# Editing a minibinder against a Sphingomonas peptidase domain

The target was a peptidase S24/S26A/S26B/S26C domain-containing protein from Sphingomonas.

Target sequence: MDDRQIIKAAWDAGRVTREQLAEALGVSVPSIGRLLREERQLKARERDAAFALIGVTKDIPEARRIPIIGLIAAGSWADAVQEPLGHTWTIKGGKNAFALRIDGDSMDRIALPGTSVVIDPDDRALLDGKQYAVMNELGEATFKTFRTDPARFEPASNNPRHKTITIGEDGFSIIGRAVEAVTDL

Starting binder sequence: MDEDLREELKEIARQMEEFLSEARSSGVSPAEKRKEIRKFSESLRKKSPSPESRAFIYFNAAFLEPLLRR

Modelled complex:
């Protein structure tokens, strides 16, 4: 399949707009129109930019059944042994994804208690505005938003009990990136 | 919970407590402790046959680093 046809299929499916393509490729919207009609060639840099924008990968996402586990308090792992709370299906979070059940208010600006949050434990890159599951020095797992300038993990909660973690403090572990929230209604 | 899964999780928990005890007494640097935690966690996950056990390990191994800093 011609790379232009792959881009056109994404546009036909509503996954991307002409304006988004134009911005990503650094060209005019009419130039995108000609590209989608196969009336001009696609340069290598343009292909790379378009494929990054539309998320073209060699792997087609498969839905996976992943376990939902509850958050535990610090203390004893013997007391933490419990069956999964259930399972959910996802196409996100990679091959090692699992879900955490929110049972407090650490993320109440984004999701209610009882929400299951899909975690990618292999995605530890810190990007501004993204959410992460983080373990603190007390053994509490919470959800934070990473921010820059200064580098910090901000609470996603209206409860002032939840504090910002400033990078440079030795008191946290990254569990993984929070990539999806599933709420039962 | 399947009784086999419960016993698997109990064994994983026991191994984590043993690792924590040994790591606390070792005197190695924090950077070395973080490396050892990652190796331990990866090894334990490779031996664990179920997604449930591997999720348990990912989540609970994250607690090892803060505990070793106390």
């Amino acid at each position: 399949m011609d790379d232009r046809q792959i881009i056109k299929a994404a546009w036909d499916a509503g996954r991307v707009t002409r304006e988004q393509l134009a911005e990503a490729l650094g060209v005019s919207v009419p130039s995108i129109g000609r590209l989608l009609r196969e009336e001009r060639q696609l340069k290598a840099r343009e292909r790379d930019a378009a494929f990054a924008l539309i998320g073209v990968t060699k792997d087609i996402p498969e839905a996976r059944r992943i376990p939902i586990i509850g958050l535990i308090a610090a203390g004893s792992w013997a007391d933490a042994v419990q069956e999964p709370l259930g399972h959910t299906w996802t196409i996100k979070g990679g091959k090692n994804a699992f879900a955490l059940r929110i049972d407090g208010d650490s993320m109440d600006r984004i999701a209610l208690p009882g929400t299951s949050v899909v975690i990618d434990p292999d995605d530890r890159a810190l990007l501004d505005g993204k959410q992460y599951a983080v373990m603190n020095e007390l053994g509490e797992a919470t959800f934070k938003t990473f921010r820059t300038d200064p580098a910090r993990f901000e609470p996603a909660s209206n409860n002032p009990r939840h504090k910002t973690i400033t990078i440079g403090e030795d008191g946290f572990s990254i569990i993984g990136r929070a990539v999806e929230a599933v709420t039962d209604l | 919970m399947d009784e086999d899964l419960r016993e698997e999780l109990k064994e994983i928990a026991r191994q984590m407590e043993e690792f924590l005890s040994e790591a606390r007494s070792s005197g190695v640097s924090p950077a070395e402790k973080r490396k050892e935690i990652r190796k331990f966690s990866e090894s334990l996950r490779k031996k664990s046959p179920s997604p449930e056990s591997r999720a348990f390990i990912y989540f609970n191994a994250a607690f090892l680093e803060p505990l070793l800093r106390r």

All structures and binding changes were computed, not measured, and reflect a model's assessment of each variant's interface.

Round 1. E17I and R69K gave a binder predicted to bind far more weakly than the parent (the best design so far, here the start). Binder Glu17 had hydrogen-bonded to target Ser76 and the Trp77 backbone, while Arg69 formed a salt bridge with target Glu137. Isoleucine cannot make those hydrogen bonds, but without a reliable pose the cause remained uncertain.

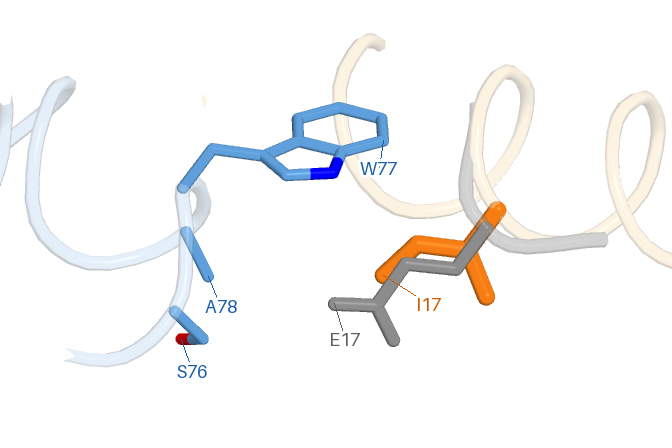
E17I is shown with the old side chain gray, the new one orange, and target Ser76, Trp77 and Ala78 blue. Here and below, any dashes link polar atoms that lie close in one sampled model; the discussion ignores those that don't recur across predictions.

Round 2. When we introduced A13T and E17L, we saw looser predicted binding. Both original residues had rested against target Trp77, and the variant could not be placed confidently. A second setback involving a hydrophobic replacement for binder Glu17 suggested, without isolating it, a role for its polar group.

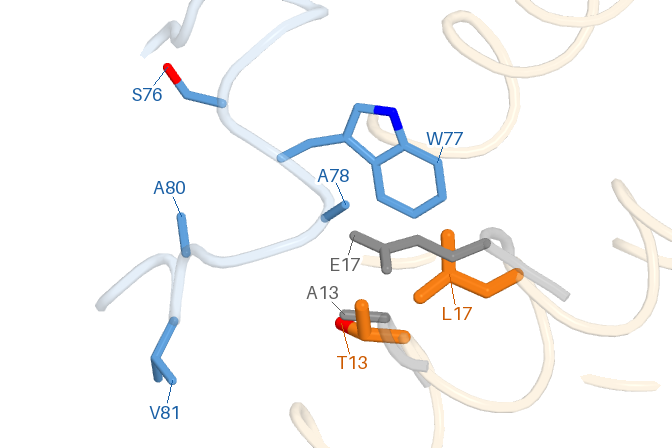
E17L and A13T are shown with target Ser76, Trp77 and Val81.

Round 3. Once N60M and F63R were introduced, the modelled interaction stayed about as strong, and the parent was retained. Binder Met60 reached target Ala80 as well as Trp77, whereas Arg63 kept only target Trp77 and Met135 from the phenylalanine's broader footprint. Gains and losses may have cancelled.

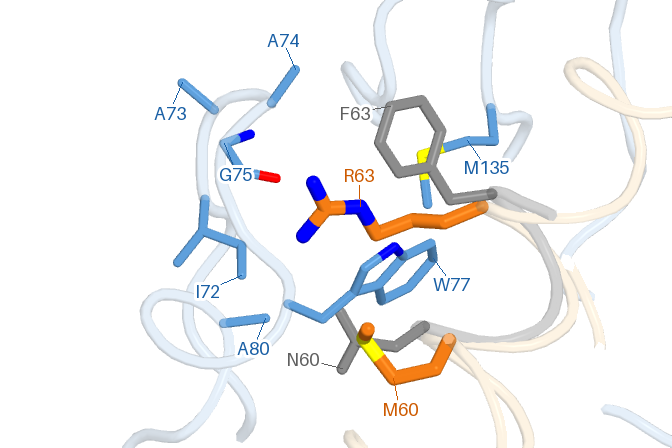
F63R and N60M are shown with target Trp77, Ala80 and Met135.

Round 4. The variant with D2N and F63R was predicted to bind more strongly and became the parent. Binder Arg63 hydrogen-bonded to the backbone of target Ala74 while lying against Met135, a setting suited to a long chain with a polar tip. Binder Asn2 only grazed target Glu83, so arginine was the likelier contributor, though untested alone.

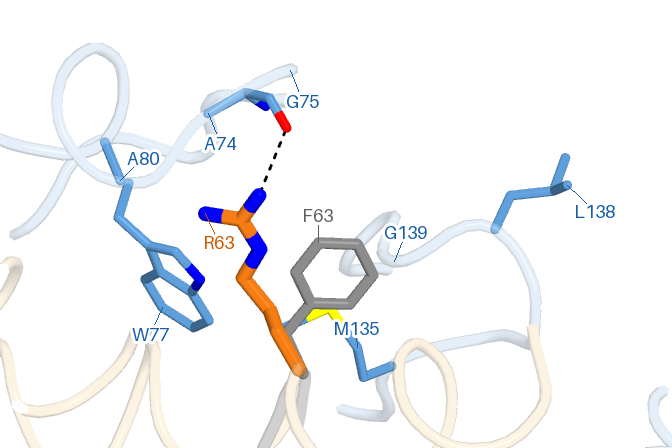
F63R is shown with target Ala74, Trp77 and Met135.

Round 5. Introducing A62Y and L67T produced much looser predicted binding. Binder Ala62 had nestled against target Met135, its backbone hydrogen-bonded to Ser173; tyrosine scarcely reached either, perhaps because its bulk prevented close approach. Binder Thr67 also lost leucine's contact with target Trp77.

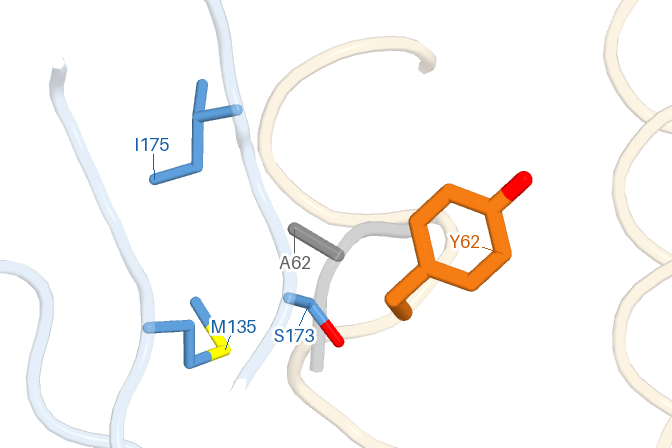
A62Y is shown with target Met135, Ser173 and Ile175.

Round 6. Once A62E and L64R were in place, the predicted interaction weakened greatly. Binder Glu62 gained a salt bridge to target Arg124 but left Met135, binder Arg64 lost leucine's contact with target Trp77, and the pose shifted. The new charge pair apparently could not repay the lost hydrophobic packing.

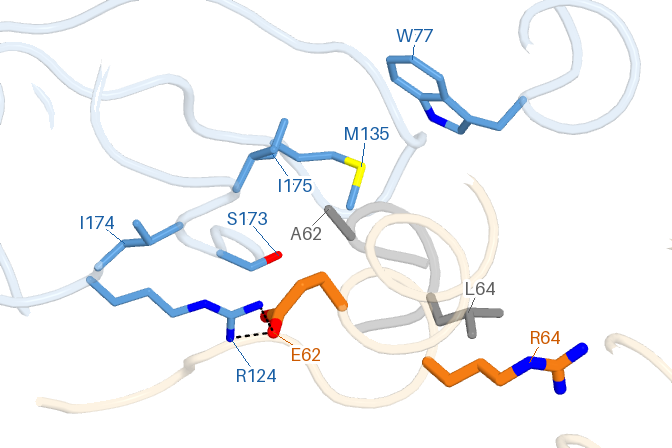
A62E and L64R are shown with target Trp77, Arg124 and Met135.

Round 7. Evaluated together, E52Q and R70N gave far weaker predicted binding than the parent. Binder Glu52 had touched target Pro84 and hydrogen-bonded to His87, while Arg70 only brushed target Glu137. No dependable pose emerged, and the old contacts did not explain so large a loss.

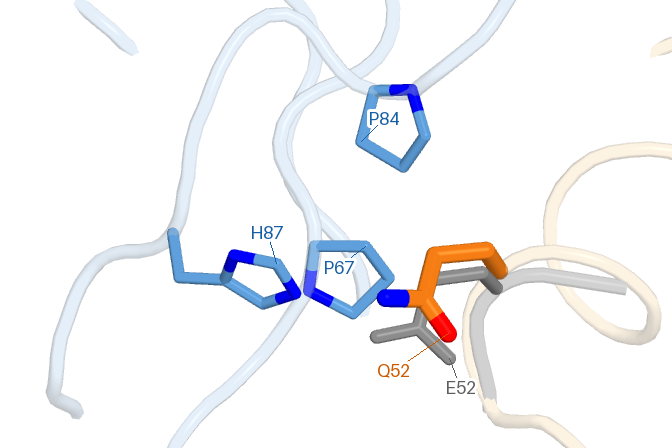
E52Q is overlaid on the parent's pose beside target Pro67, Pro84 and His87.

Round 8. With P51D and P66V we saw tighter predicted binding, and both edits were kept. Binder Asp51 firmed up a marginal contact with target Pro67. Binder Pro66 had touched target Asn136 and Glu137, whereas valine covered Met135, Asn136, Phe172 and Ser173. Removing two prolines may also have steadied the binder's third helix.

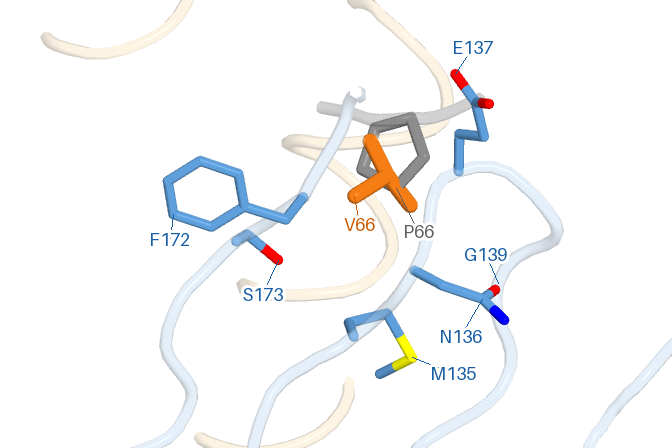
P66V is shown with target Met135, Asn136, Phe172 and Ser173.

Round 9. After P30V and F59I were introduced, predicted affinity was essentially unaltered, and the parent stood. Binder position 30 made no steady target contact in either form. Binder Ile59 kept target Ile69 and Leu100 and added Phe98, which perhaps offset losing the ring's contacts with Leu71, Met135, Ala141 and Ile175.

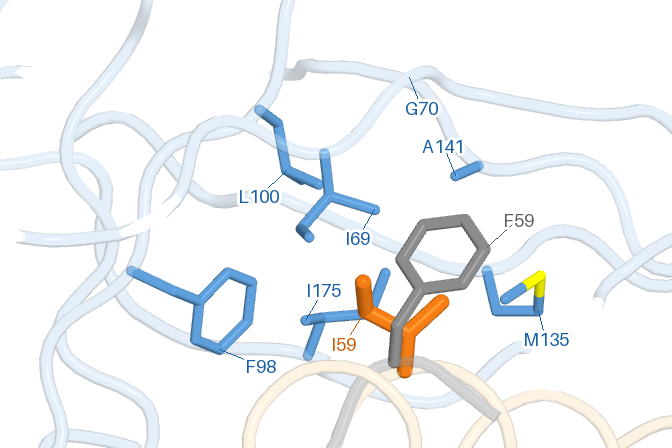
F59I is shown with target Ile69, Phe98 and Leu100.

Round 10. Introducing E42K and E52H left predicted binding steady, and neither was adopted. Binder position 42 had no steady target contact before or after. Binder His52 stayed against target Pro84 but lost glutamate's hydrogen bond to His87; binder Asp51 took up that partner, possibly compensating.

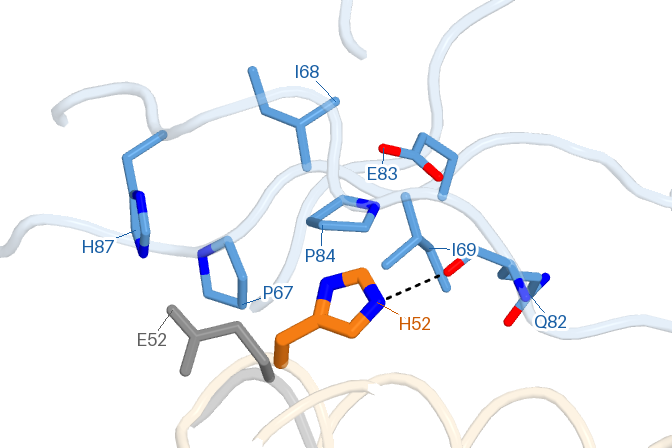
E52H is shown with target Pro67, Pro84 and His87.

Round 11. Once Y58P and V66K were introduced, the computed interaction weakened sharply, with no trustworthy pose. Binder Tyr58 had hydrogen-bonded to target Asn96 and Asp122 and lain against Phe98 and Pro121. Proline removed that ring and could distort the helix, while lysine put a charge where binder Val66 had packed. Either could have been responsible.

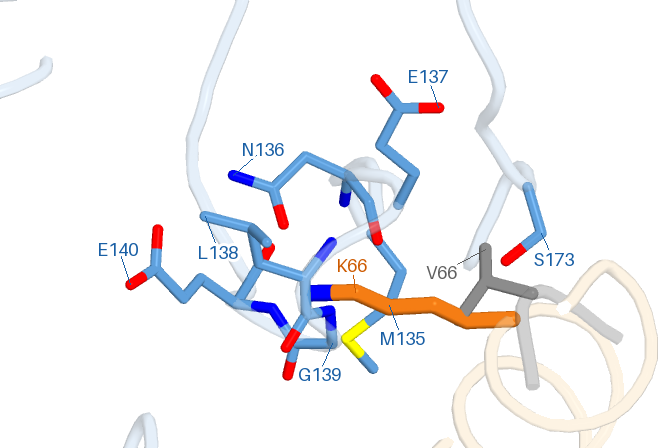
V66K is overlaid on the parent's pose beside target Met135, Asn136 and Ser173.

Round 12. The binder carrying K10R and R63M was predicted to bind more weakly than the parent. Its residue 10 remained only marginally in touch with target Val81. Binder Met63 packed more widely than arginine but lost the hydrogen bond to the target Ile72 backbone, suggesting that this loop favored a hydrogen-bond donor.

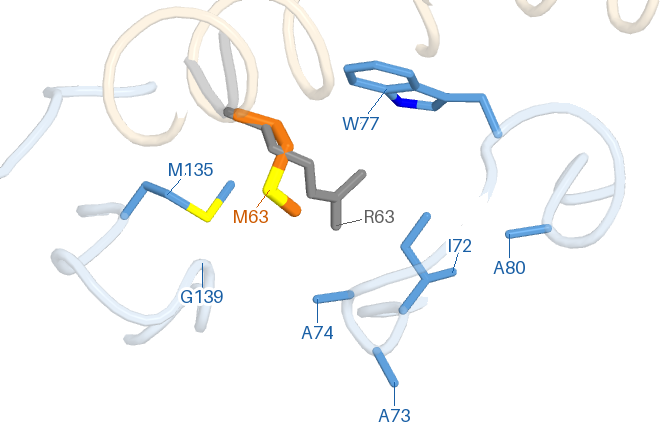
R63M is shown with target Ile72, Trp77, Met135 and Gly139.

Round 13. When we introduced F59Y and R69S, predicted binding held level and the parent remained. Binder Tyr59 preserved phenylalanine's contacts and added a hydrogen bond to the target Ile72 backbone, while Ser69 lost arginine's contact with target Gly171. The pocket seemed to accommodate a hydroxyl, though the pair brought no net gain.

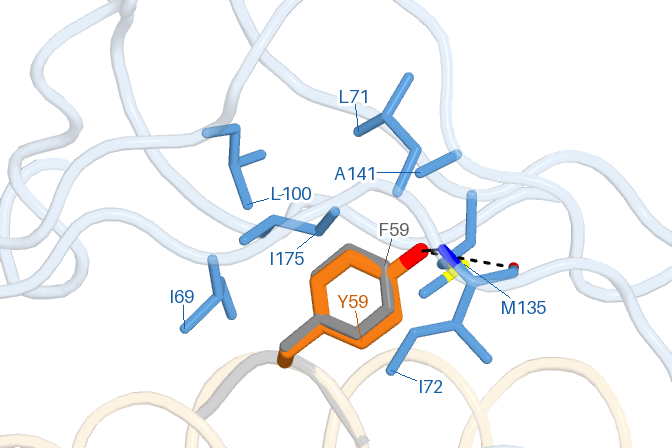
F59Y is shown with target Ile69, Ile72 and Leu100.

Round 14. With E65N and V66Q in place, the modelled interaction weakened. Binder Asn65 largely withdrew from target Ser173. Binder Gln66 hydrogen-bonded to the target Asn136 backbone but surrendered valine's contacts with Met135, Phe172 and Ser173. The lost packing probably outweighed the new bond.

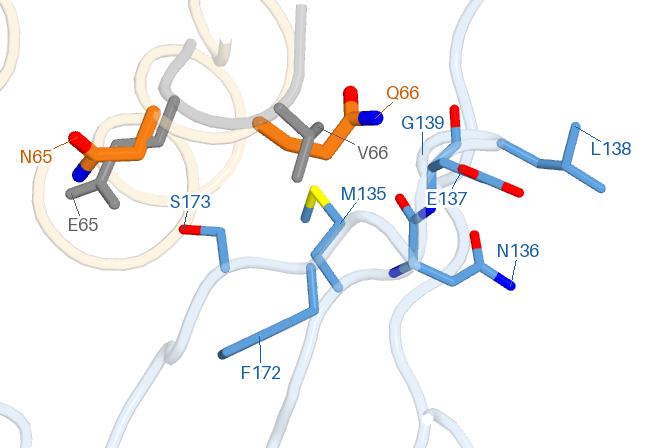
V66Q and E65N are shown with target Asn136, Phe172 and Ser173.

Round 15. F59I and N60M gave a binder predicted to bind more strongly, and it became the parent. Binder Ile59 lay among target Ile69, Ile72, Phe98, Leu100 and Ile175. Binder Met60 spanned target Ile72, Trp77 and Ala80, where asparagine had touched only Trp77. Each edit had earlier appeared in a neutral pair, so the two neighbors may have filled this hydrophobic surface better together.

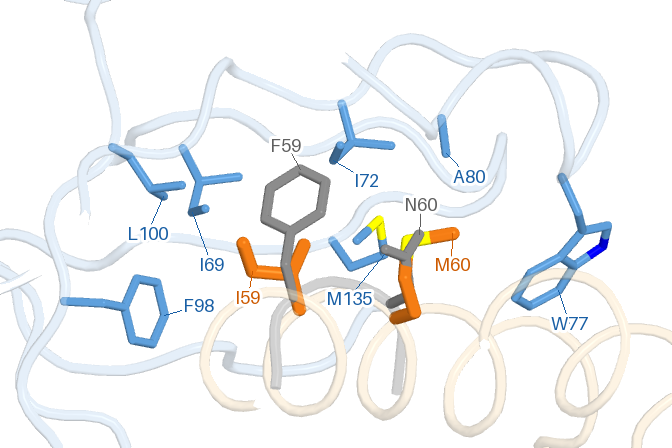
F59I and N60M are shown with target Ile72, Trp77, Ala80 and Phe98.

Round 16. Introducing I59V and L64F led to much looser predicted binding. Binder Val59 touched target Trp77 but kept only Phe98 of isoleucine's partners. Binder Phe64 lost leucine's contact with target Trp77, which also parted from binder Ala13, Met16 and Glu17. An underfilled pocket, an ill-fitting ring or both may have been the cause.

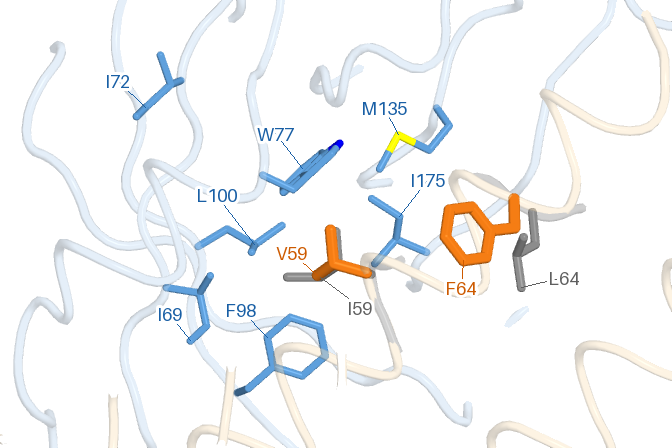
I59V and L64F are shown with target Ile69, Trp77 and Phe98.

Round 17. Once M16L and E52H were introduced, the predicted interaction persisted at about the same strength, and neither edit was kept. Binder Leu16 met target Trp77 as methionine had. Binder His52 settled against target Pro67, Ile69 and Pro84, replacing glutamate's faint contacts without evident benefit.

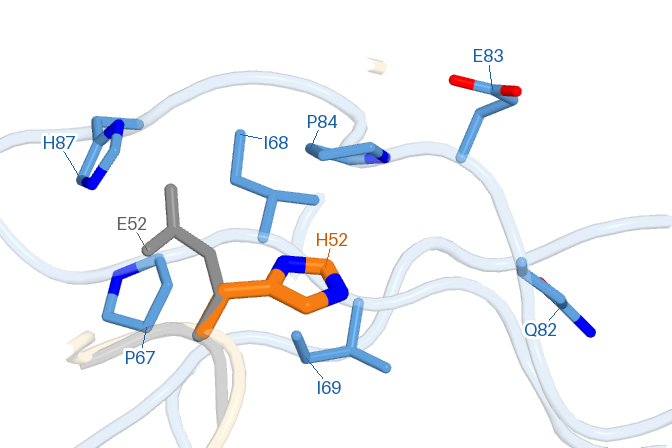
E52H is shown with target Pro67, Ile69 and Pro84.

Round 18. The variant with L5E and Y58K was predicted to bind far more weakly than the parent. Binder Glu5 lost leucine's contact with target Pro84. Binder Lys58 retained target Pro121 but gave up tyrosine's hydrogen bond to Asn96 and its packing against Phe98. Both edits put charges at packing positions, plausibly a poor exchange.

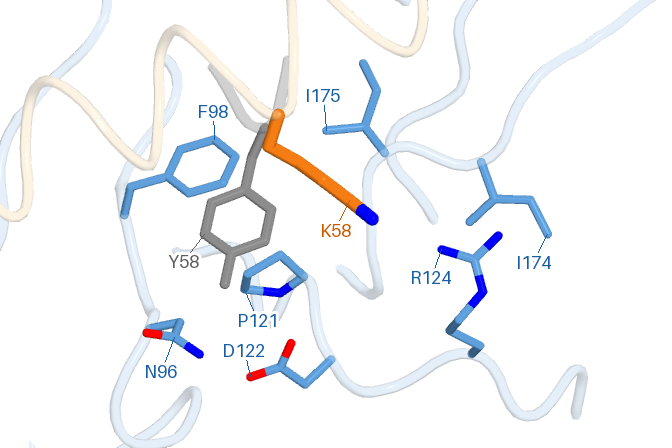
Y58K is shown with target Asn96, Phe98 and Pro121.

The best design came from round 15. It carried D2N, P51D, F59I, N60M, F63R and P66V, had a confidently modelled interface, and was predicted to bind far more strongly than the start.

Final binder sequence: MNEDLREELKEIARQMEEFLSEARSSGVSPAEKRKEIRKFSESLRKKSPSDESRAFIYIMAARLEVLLRR

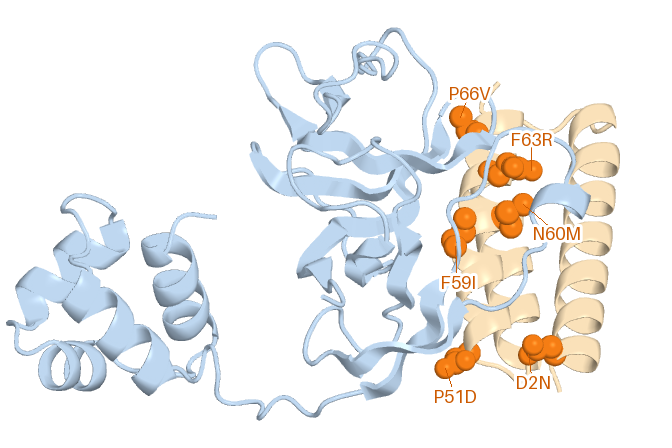
The final complex is shown with the target pale blue, the binder pale orange and the changed side chains as orange spheres.

The predictions favored a binder whose third helix covered the target's hydrophobic surface, although paired edits left individual preferences as inferences. Binder position 59 accepted isoleucine or an aromatic ring in the pocket around target Ile69 and Leu100, and did best as isoleucine beside Met60. Binder Ala13, Met16, Glu17, Leu20, Met60 and Leu64 gathered around target Trp77. The favored binder also had an aromatic, hydrogen-bonding Tyr58, a small Ala62, a compact nonpolar Val66, and Arg63 donating hydrogen bonds to the backbone of target loops. At the rim, binder Asp51 engaged target His87, while Glu65 and Arg69 paired with target Arg124 and Glu137.

The predictions disfavored variants that enlarged binder Ala62, replaced Tyr58 or Leu64, shortened Ile59 to valine, made Glu17 or Arg63 hydrophobic, or put a long polar chain at position 66. A new hydrogen bond or salt bridge was no guarantee of improvement when packing was lost with it.